A surface made of carboxylates, exposed loop backbone and a few nonpolar side chains poses a mixed problem for a binder, which must replace the water around the polar groups while covering the hydrophobic ones. The site considered here was such a surface on an amidohydrolase-related domain-containing protein from Sphingomonadaceae, and the binder was an 81-residue helical miniprotein. All structures and binding effects were predicted by computation, with no experimental measurement.

Target sequence: MGIDGRIDAHQHFWRYAPEDHAWIDPASVLARDYGPQDLEKALRAAGLAGSIAVQARESEEETLWLLELAQTHPWIAGVIGWTDLTADRAANRIAALAAAPKLLGFRHFVQAEPDPLYLLRADFQRGIGAVLAAGLTYDLLIRAPQLEHLPAFLDAVLTVGEGAIVIDHGAKPAIAEAEWEPWAGRIAAVARDYPVFCKLSGLVTEACHADWSERDVLRYMDHLLDRFGADRLIFGSDWPVCQLAAPYARVHALVEQAVAQLSAEEQAAIWGGNARRAYRRLALQDQGEAVP

Starting binder: LEEEVRRLGKRFRKELKGFLRAAAELEEAAREYAEALRRGEDASEARERYRRALRNAENAGRSARFFLRKWVKKVEAWLRQ

Backbone model:
């Protein structure tokens, strides 16, 4: 059974433990459990029918737990999980996890890797290739400086498979530092030359958390809209992480403002249609078809 | 290497067929939009169909161009071995 309506294509759940979530500041609002009960009211108040839950740990145990949540909460339409894509048996692990029909794809914390050439590692690229060959999606989590090597990465991994690549959060421009170039030019070149999607999400947390303005963040959203177009951008809240800078409703309202001048069809694409194109298994579930 | 050349060639031809289909749809949508404008009637629906067809053709063209480049690069590598 599929989800009809708008989709939050990027949110997280976790059972907080400092040793598992080293990236979470233990003094922050994020240092607690976040589960489906914590999101459901905000999701529905925003008029969204469902969500995609994305990995917050580099753990297959977490992936299985998220899939369990999706099984017991039908409005969790899919999961972006984790497995070690650099491992020799990565293709076997991908296939095993994909036995669950709601597994849509994978993500790795490339943004946190100390190797500035991580995207160029042959073992990583081989694992990404296996994800795409399986018809699954890879969510690419990088920071703006890592855009330098993104074209070479995409040249290597985009092959004959039916899978897709989705760039998370516009590659996380440093909004608080008023970064524009080289981010703006590099993301534009990728949008021009490569058949990839981008999530319109996670930008408020790149701004000054206590003191950002809608105008400063919208500048970056407008650039992504101009360069990817309405048919390759995907709404995501990045809840609960967005709470560092804004409550769910404010993030949702910001994106509503960013897309308000687009046609109804273009808005529908950003609010759900493009997610169904980028995450093939999500589209198959909506059509009532068996997921292969 | 030769097998990879074959697989990429198949992928390119699939993308090219998609582009040719999108190009035909764009031509039809443009003609319908032009006719609506000529009649002086509400052209908003025809305009939206034209804009969608244009975006579809641009996307299909981008994909076809990428896979052409990738296939040619692999062919050249195969010929050098």
């Amino acid at each position: 059974m599929g989800i009809d309506g708008r989709i939050d294509a990027h949110q997280h759940f976790w059972r907080y433990a400092p040793e598992d979530h080293a990236w979470i500041d233990p003094a922050s609002v994020l240092a607690r459990d976040y589960g489906p009960q914590d999101l459901e009211k905000a999701l529905r108040a925003a008029g969204l029918a469902g969500s995609i839950a994305v990995q917050a740990r580099e753990s297959e145990e977490e992936t299985l737990w998220l899939l369990e949540l999706a099984q017991t909460h039908p409005w969790i339409a899919g999961v972006i999980g984790w497995t070690d894509l650099t491992a020799d048996r990565a293709a076997n692990r991908i296939a095993a996890l994909a036995a669950a029909p709601k597994l849509l794809g994978f993500r790795h914390f490339v943004q946190a890797e100390p190797d500035p050439l991580y995207l160029l590692r042959a073992d990583f690229q081989r694992g990404i290739g296996a994800v795409l060959a399986a018809g699954l999606t890879y969510d690419l989590l990088i920071r703006a400086p890592q855009l330098e090597h993104l074209p070479a990465f995409l040249d290597a991994v985009l092959t004959v498979g039916e899978g897709a690549i989705v760039i998370d959060h516009g590659a996380k421009p440093a909004i608080a530092e008023a970064e524009w170039e080289p981010w703006a030019g590099r993301i534009a070149a990728v949008a021009r030359d490569y058949p990839v999607f981008c999530k319109l999400s996670g930008l408020v947390t790149e701004a000054c958390h206590a003191d950002w303005s809608e105008r400063d963040v919208l500048r970056y959203m407008d650039h992504l809209l101009d360069r990817f177009g309405a048919d390759r951008l995907i709404f995501g809240s990045d809840w609960p992480v967005c709470q560092l800078a804004a409550p769910y409703a404010r993030v949702h309202a910001l994106v509503e403002q960013a897309v308000a001048q687009l046609s109804a069809e273009e808005q529908a694409a950003i609010w759900g249609g493009n997610a169904r194109r980028a995450y093939r298994r999500l589209a198959l579930q909506d059509q009532g078809e068996a997921v292969p | 290497l030769e097998e990879e050349v074959r697989r990429l060639g198949k992928r390119f031809r699939k993308e090219l067929k998609g582009f040719l289909r999108a190009a035909a749809e764009l031509e039809e949508a443009a003609r319908e939009y032009a006719e609506a404008l000529r009649r002086g009637e509400d052209a908003s629906e025809a305009r939206e169909r034209y804009r969608r067809a244009l975006r579809n053709a641009e996307n299909a063209g981008r994909s076809a161009r990428f896979f052409l480049r990738k296939w040619v690069k692999k062919v050249e590598a195969w010929l050098r071995q």

In the starting model, binder helix 1 lay against the target loop from T159 to E162. On helix 2, binder R51, R52 and R55 paired with target E265 or E266, binder R62 reached the backbone of target A191 and R192, and binder F66 rested on target L158, Y194 and P195. Each round mutated the best design so far, called the template.

## Round 1

The mutations were R to E at position 7 and R to P at position 69. Binder R7 had rested on target V160, while R69 only grazed target D155, D193 and Y194. Computed binding went down, and the mutant could not be placed reliably on the target. Proline may have disrupted helix 2, and glutamate may have suited the acidic surface poorly.

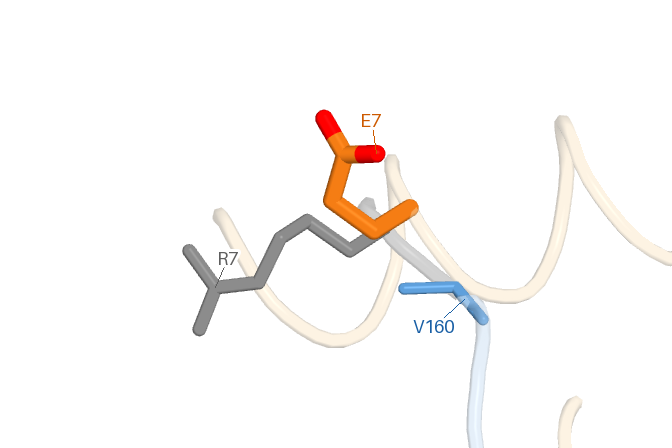
R to E at binder position 7 beside target V160, with the old side chain gray, the new one orange and the target blue. Throughout, dashed lines are the polar contacts of just the one model drawn; the text counts only contacts that most of the models share.

## Round 2

S to D at position 63 was combined with F to Y at position 66. Binder S63 had brushed target P195, and F66 had covered target L158, Y194 and P195. The pair was predicted to be deleterious, and no dependable pose emerged. Both mutations added polarity at a largely nonpolar patch, where shedding water was probably costly.

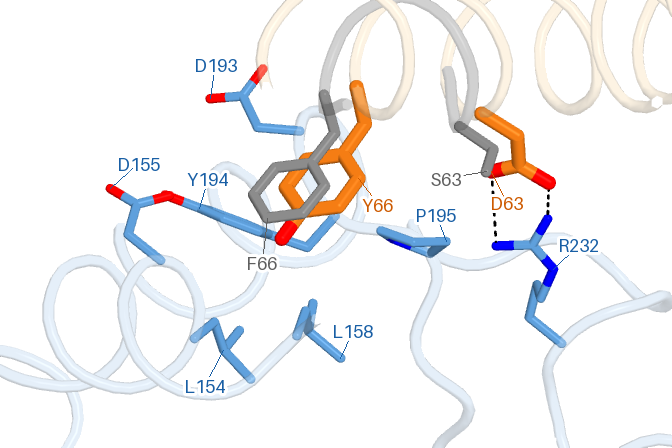
S to D at position 63 and F to Y at position 66, with target residues including L158, Y194 and P195.

## Round 3

This round changed S to E at position 44, which had no steady target contact, and K to M at position 70. Binder K70 had hydrogen-bonded to the backbone of target D155 and leaned on L158. Computed binding rose sharply, and the design became the template with both mutations.

Binder M70 packed against target D155 and T159, while E44 stayed out of contact. Target T159 also gained packing from binder L8 and F66 and a backbone hydrogen bond from R7. Binder L8 left target V160, and binder R11 lost its bonds to the backbone of target T159 and V160. Methionine plausibly allowed closer packing around T159 without burying a charge, although its effect was not separated from that of E44.

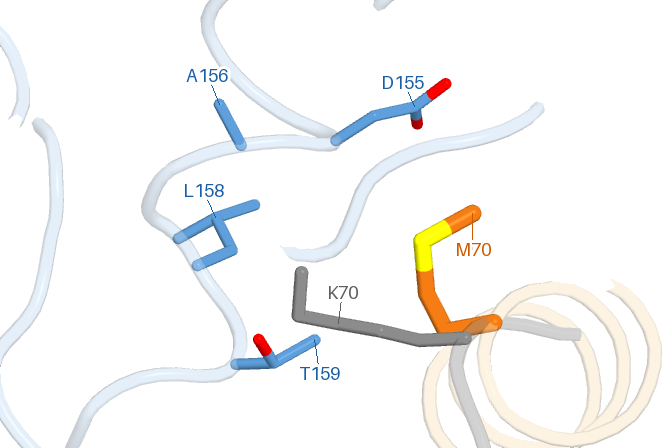
K to M at position 70, with target D155, A156, L158 and T159.

## Round 4

R to P at position 62 accompanied F to Y at position 66. Binder R62 had bonded to the backbone of target A191 and lain against Y194 and R232; binder F66 had contacted target L158, T159, Y194 and P195. The mutant was expected to be a much weaker binder and had no reliable pose. Proline removed the arginine's hydrogen-bond donors and probably distorted the helix, but the tyrosine may also have contributed.

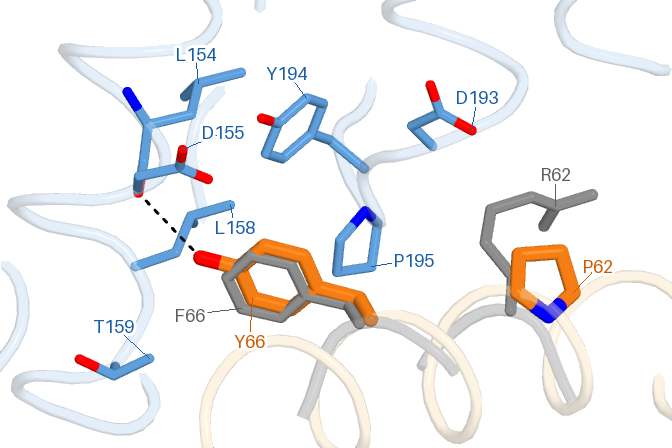
R to P at position 62 and F to Y at position 66, with target residues including L158, T159, Y194 and P195.

## Round 5

The mutations were R to N at position 62, which had bonded to the backbone of target A191, and R to H at position 65, which had formed a salt bridge with target D193. Together they were predicted to impair binding.

Binder N62 hydrogen-bonded to the backbone of target R192, but H65 found no steady partner. Salt bridges from binder K14 to target E162 and from binder R51 to target E266 also disappeared. Shorter, largely neutral side chains likely matched this acidic surface less well.

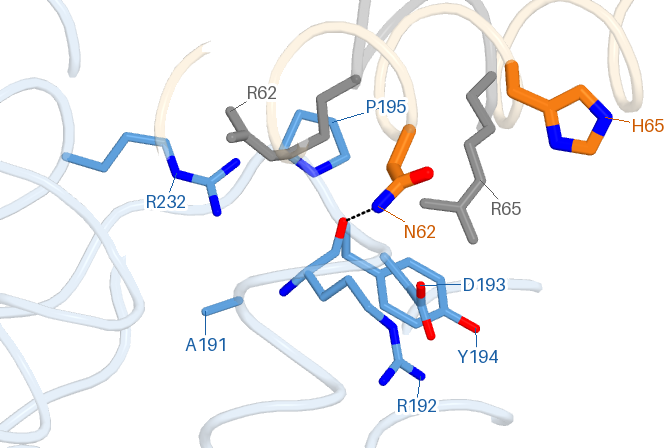
R to N at position 62 and R to H at position 65, with target A191 to P195 and R232.

## Round 6

R to L at position 11 was paired with S to L at position 63. In this template, the old residues had only skimmed target G161 and P195, respectively. Computed binding fell steeply, and the binder's placement became uncertain. The loss of such light contacts did not explain so large an effect.

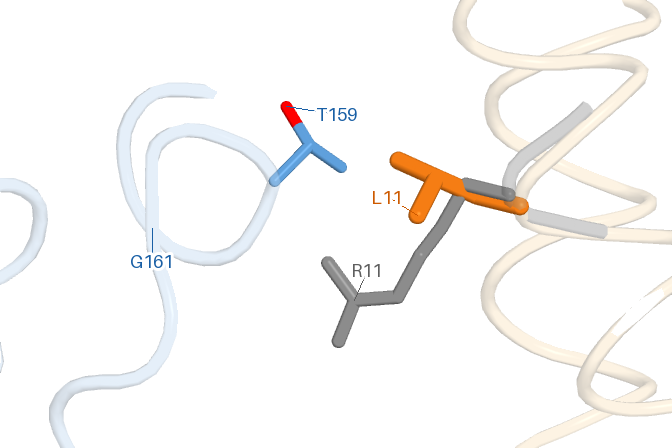
R to L at position 11, with target T159 and G161.

## Round 7

This round changed N to R at position 56 and E to R at position 76, neither of which had touched the target consistently. The pair was predicted to improve binding, and both mutations were carried into the new template.

Binder R56 only grazed target D231, and R76 made no steady contact. Binder E48 gained a hydrogen bond to target S263, whereas binder N59, R65 and K73 lost polar interactions with target D231, D193 and D155, respectively. The contacts offered no clear explanation; added positive charge may have increased long-range attraction to the site.

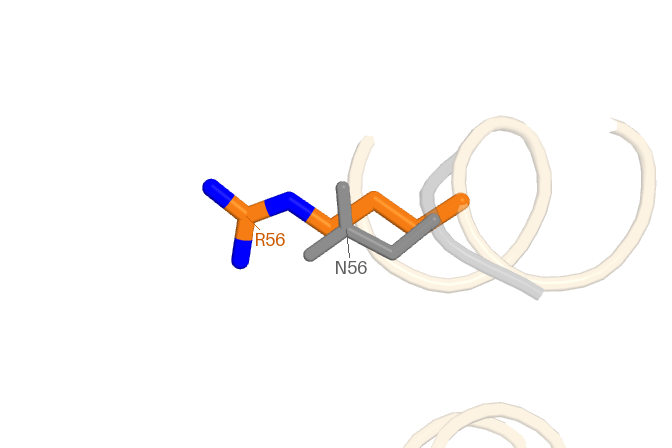
N to R at position 56, with no target residue near enough to be drawn.

## Round 8

A to S at position 34, which lacked steady target contact, was combined with S to E at position 63, which had lightly touched target P195. The result was expected to be a weaker binder. Binder E63 packed on target P195, while S34 remained out of contact. A carboxylate beside the nonpolar ring may have been unfavorable, and serine generally supports a helix less well than alanine.

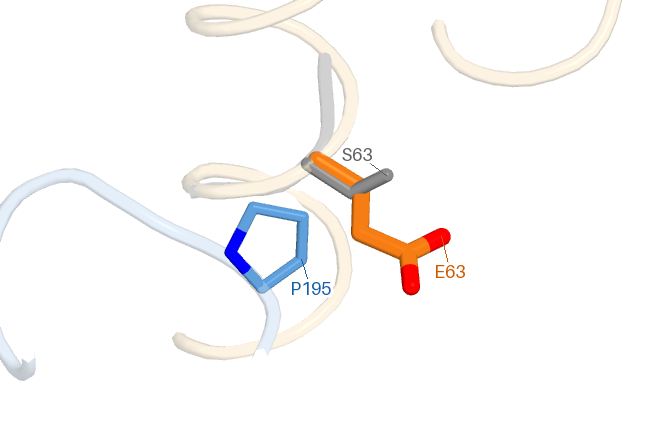
S to E at position 63, with target P195.

## Round 9

S to E at position 63, beside target P195, recurred with Y to F at position 50, which had no regular target partner. This combination was predicted to be strongly deleterious. Binder E63 again met target P195, F50 stayed out of contact, and binder N59 regained its hydrogen bond to target D231. The shared glutamate was a plausible liability in both rounds, but the contacts did not account for the larger loss here.

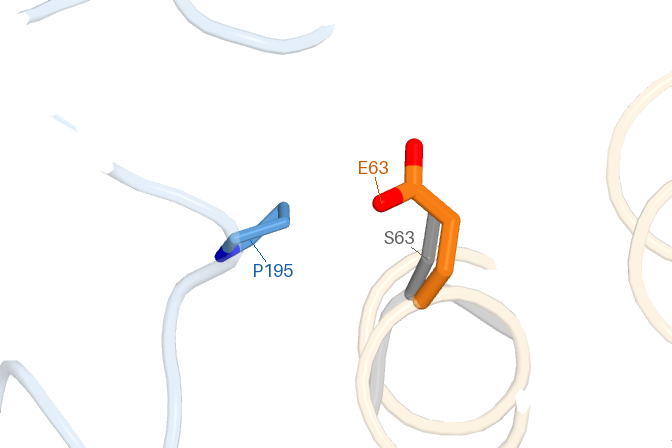
Target P195 beside the S to E mutation at position 63.

## Round 10

The mutations were R to M at position 7 and R to K at position 62. Binder R7 had hydrogen-bonded to the backbone of target T159. Binder R62 had done likewise with target A191 and R192, while packing along R192, D193, Y194 and R232. Computed binding dropped markedly.

Binder M7 had no steady contact and K62 only brushed target A191, R192 and F228, although binder R65 picked up the R192 backbone. Lysine kept the charge without keeping the contacts, suggesting that these depended on arginine's broad guanidinium group.

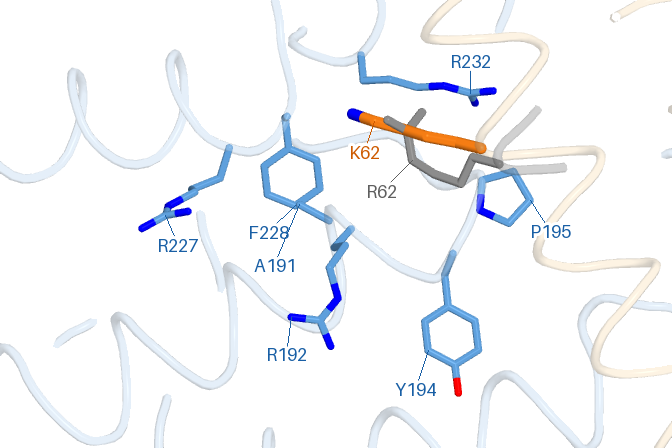
R to K at position 62, with target residues including A191, R192, F228 and R232.

## Round 11

K to R at position 14 accompanied M to I at position 70. Binder K14 had formed a salt bridge with target E162, and M70 had rested on target D155 and T159. The mutations were predicted to impair binding. Both new residues kept the same partners, so the contacts left the result unexplained. Beta-branched isoleucine may have fitted the helix less comfortably than flexible methionine.

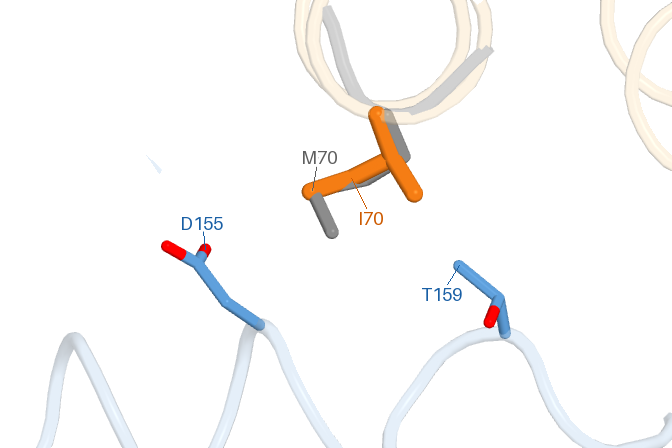
M to I at position 70, with target D155 and T159.

## Round 12

This round changed R to H at position 11, which had bonded to the backbone of target G161, and M to K at position 70, which had packed on target D155 and T159. A much weaker binder was expected.

Binder H11 rested on target V160, and K70 bonded to the backbone of target D155 and L158. Binder R7, L8 and F66 lost the contacts with target T159 gained in round 3. This reversal supported a role for methionine in organizing that region, although the histidine may have shared responsibility.

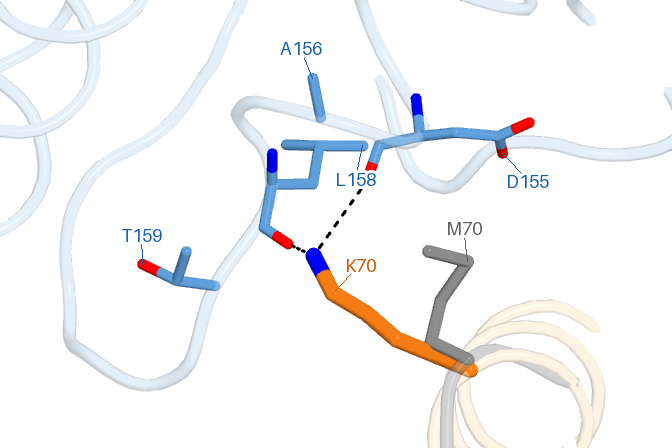
M to K at position 70, with target D155, A156, L158 and T159.

## Round 13

R to A at position 7 was combined with N to Y at position 59. Binder R7 had bonded to the backbone of target T159, while N59 had skimmed target D231 and R232. Computed binding went down substantially.

Binder Y59 hydrogen-bonded to the backbone of target P195 and packed on P195, F197 and R232. However, binder A7 made no steady contact, and binder R62 and R69 lost interactions with target D193 and Y194, respectively. The tyrosine may have displaced its neighbors, or simply failed to offset the missing arginine.

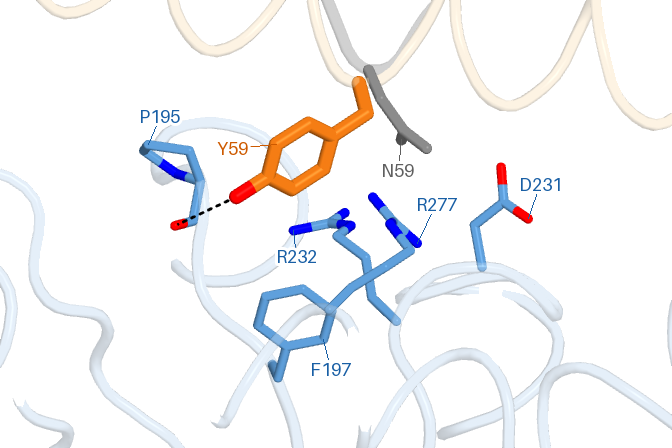
N to Y at position 59, with target residues including P195, F197 and R232.

## Round 14

The mutations were R to N at position 7 and R to D at position 62. Both arginines had bonded to target backbone, the first at T159 and the second at A191 and R192. The pair was predicted to be highly deleterious.

Binder N7 lost steady contact, while D62 formed a salt bridge with target R232. Replacing a like-charge pairing with an attractive one apparently did not compensate for the lost backbone bonds, packing and positive charge.

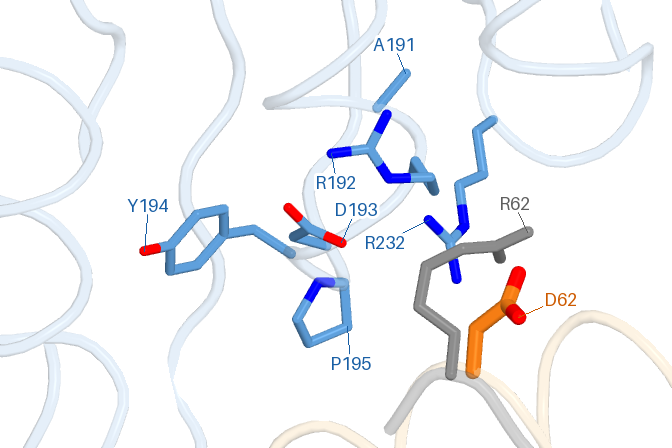
R to D at position 62, with target A191 to P195 and R232.

## Round 15

R to H at position 11 was paired with E to Q at position 48. Binder R11 had reached the backbone of target G161, and E48 had hydrogen-bonded to target S263 near the like-charged E265. The mutations were predicted to impair binding severely.

Binder Q48 kept the hydrogen bond and also packed on target S263, whereas H11 had no steady partner. Since glutamine should have relieved repulsion, losing R11 was the likelier cause.

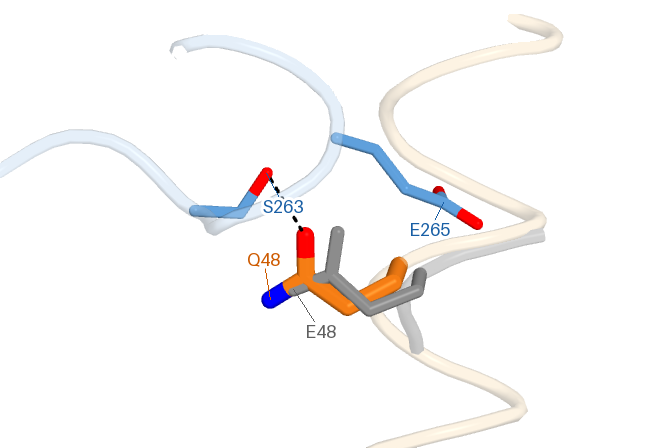
E to Q at position 48, with target S263 and E265.

## Round 16

This round changed R to Y at position 11 and E to N at position 48, replacing the hydrogen-bond partners of target G161 and S263. Computed binding declined greatly, and no trustworthy pose was obtained. Like leucine and histidine, tyrosine at position 11 may have lacked the charge and flexible reach that suited the target loop, although this position was never mutated alone.

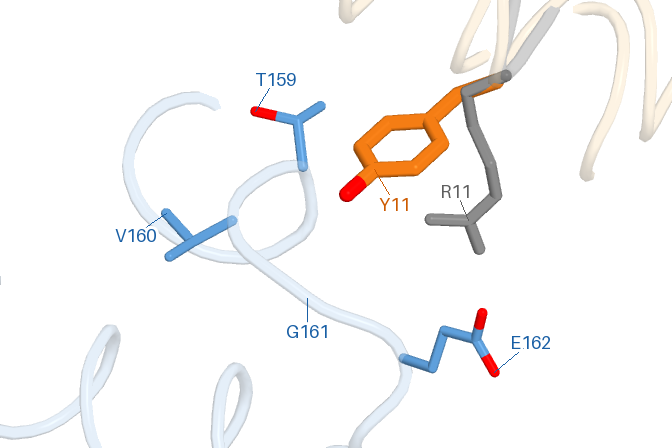
R to Y at position 11, with target T159, V160, G161 and E162.

## Final design and site preferences

The best design was the template from round 7, which was expected to be a much stronger binder than the start and had a confidently modelled interface. It carried S to E at position 44, N to R at position 56, K to M at position 70 and E to R at position 76.

Final binder: LEEEVRRLGKRFRKELKGFLRAAAELEEAAREYAEALRRGEDAEEARERYRRALRRAENAGRSARFFLRMWVKKVRAWLRQ

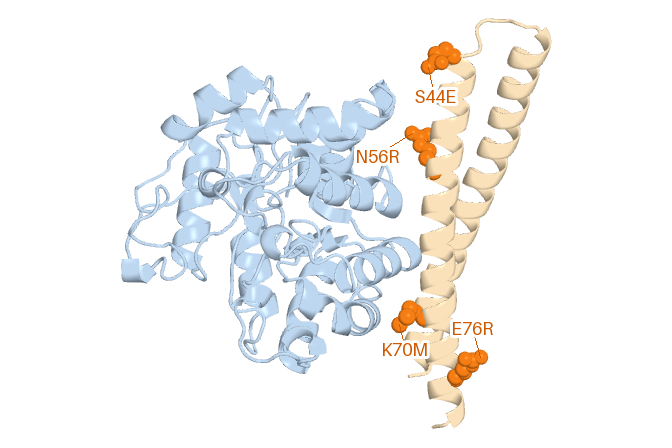
The final complex, with the target pale blue, the binder pale orange and side chains that differ from the start as orange spheres.

Because mutations came in pairs, preferences at single positions remained inferences. The predictions favored a nonpolar group of binder L8, F66, F67 and M70 around target T159, with F66 extending over target L158, Y194 and P195. They also favored arginine at binder positions 7, 11 and 62, donating hydrogen bonds to the target backbone. Basic side chains met the surrounding acids: binder K14 paired with target E162, R51 with E266, R52 with E265, R55 with D231 and E266, and R69 with D155.

The predictions disfavored designs that replaced the backbone-binding arginines, even when new contacts appeared, and designs with proline in helix 2, tyrosine at position 66, or lysine or isoleucine at position 70. At position 63, beside target P195, they favored keeping the small, neutral serine over an acidic or bulkier side chain.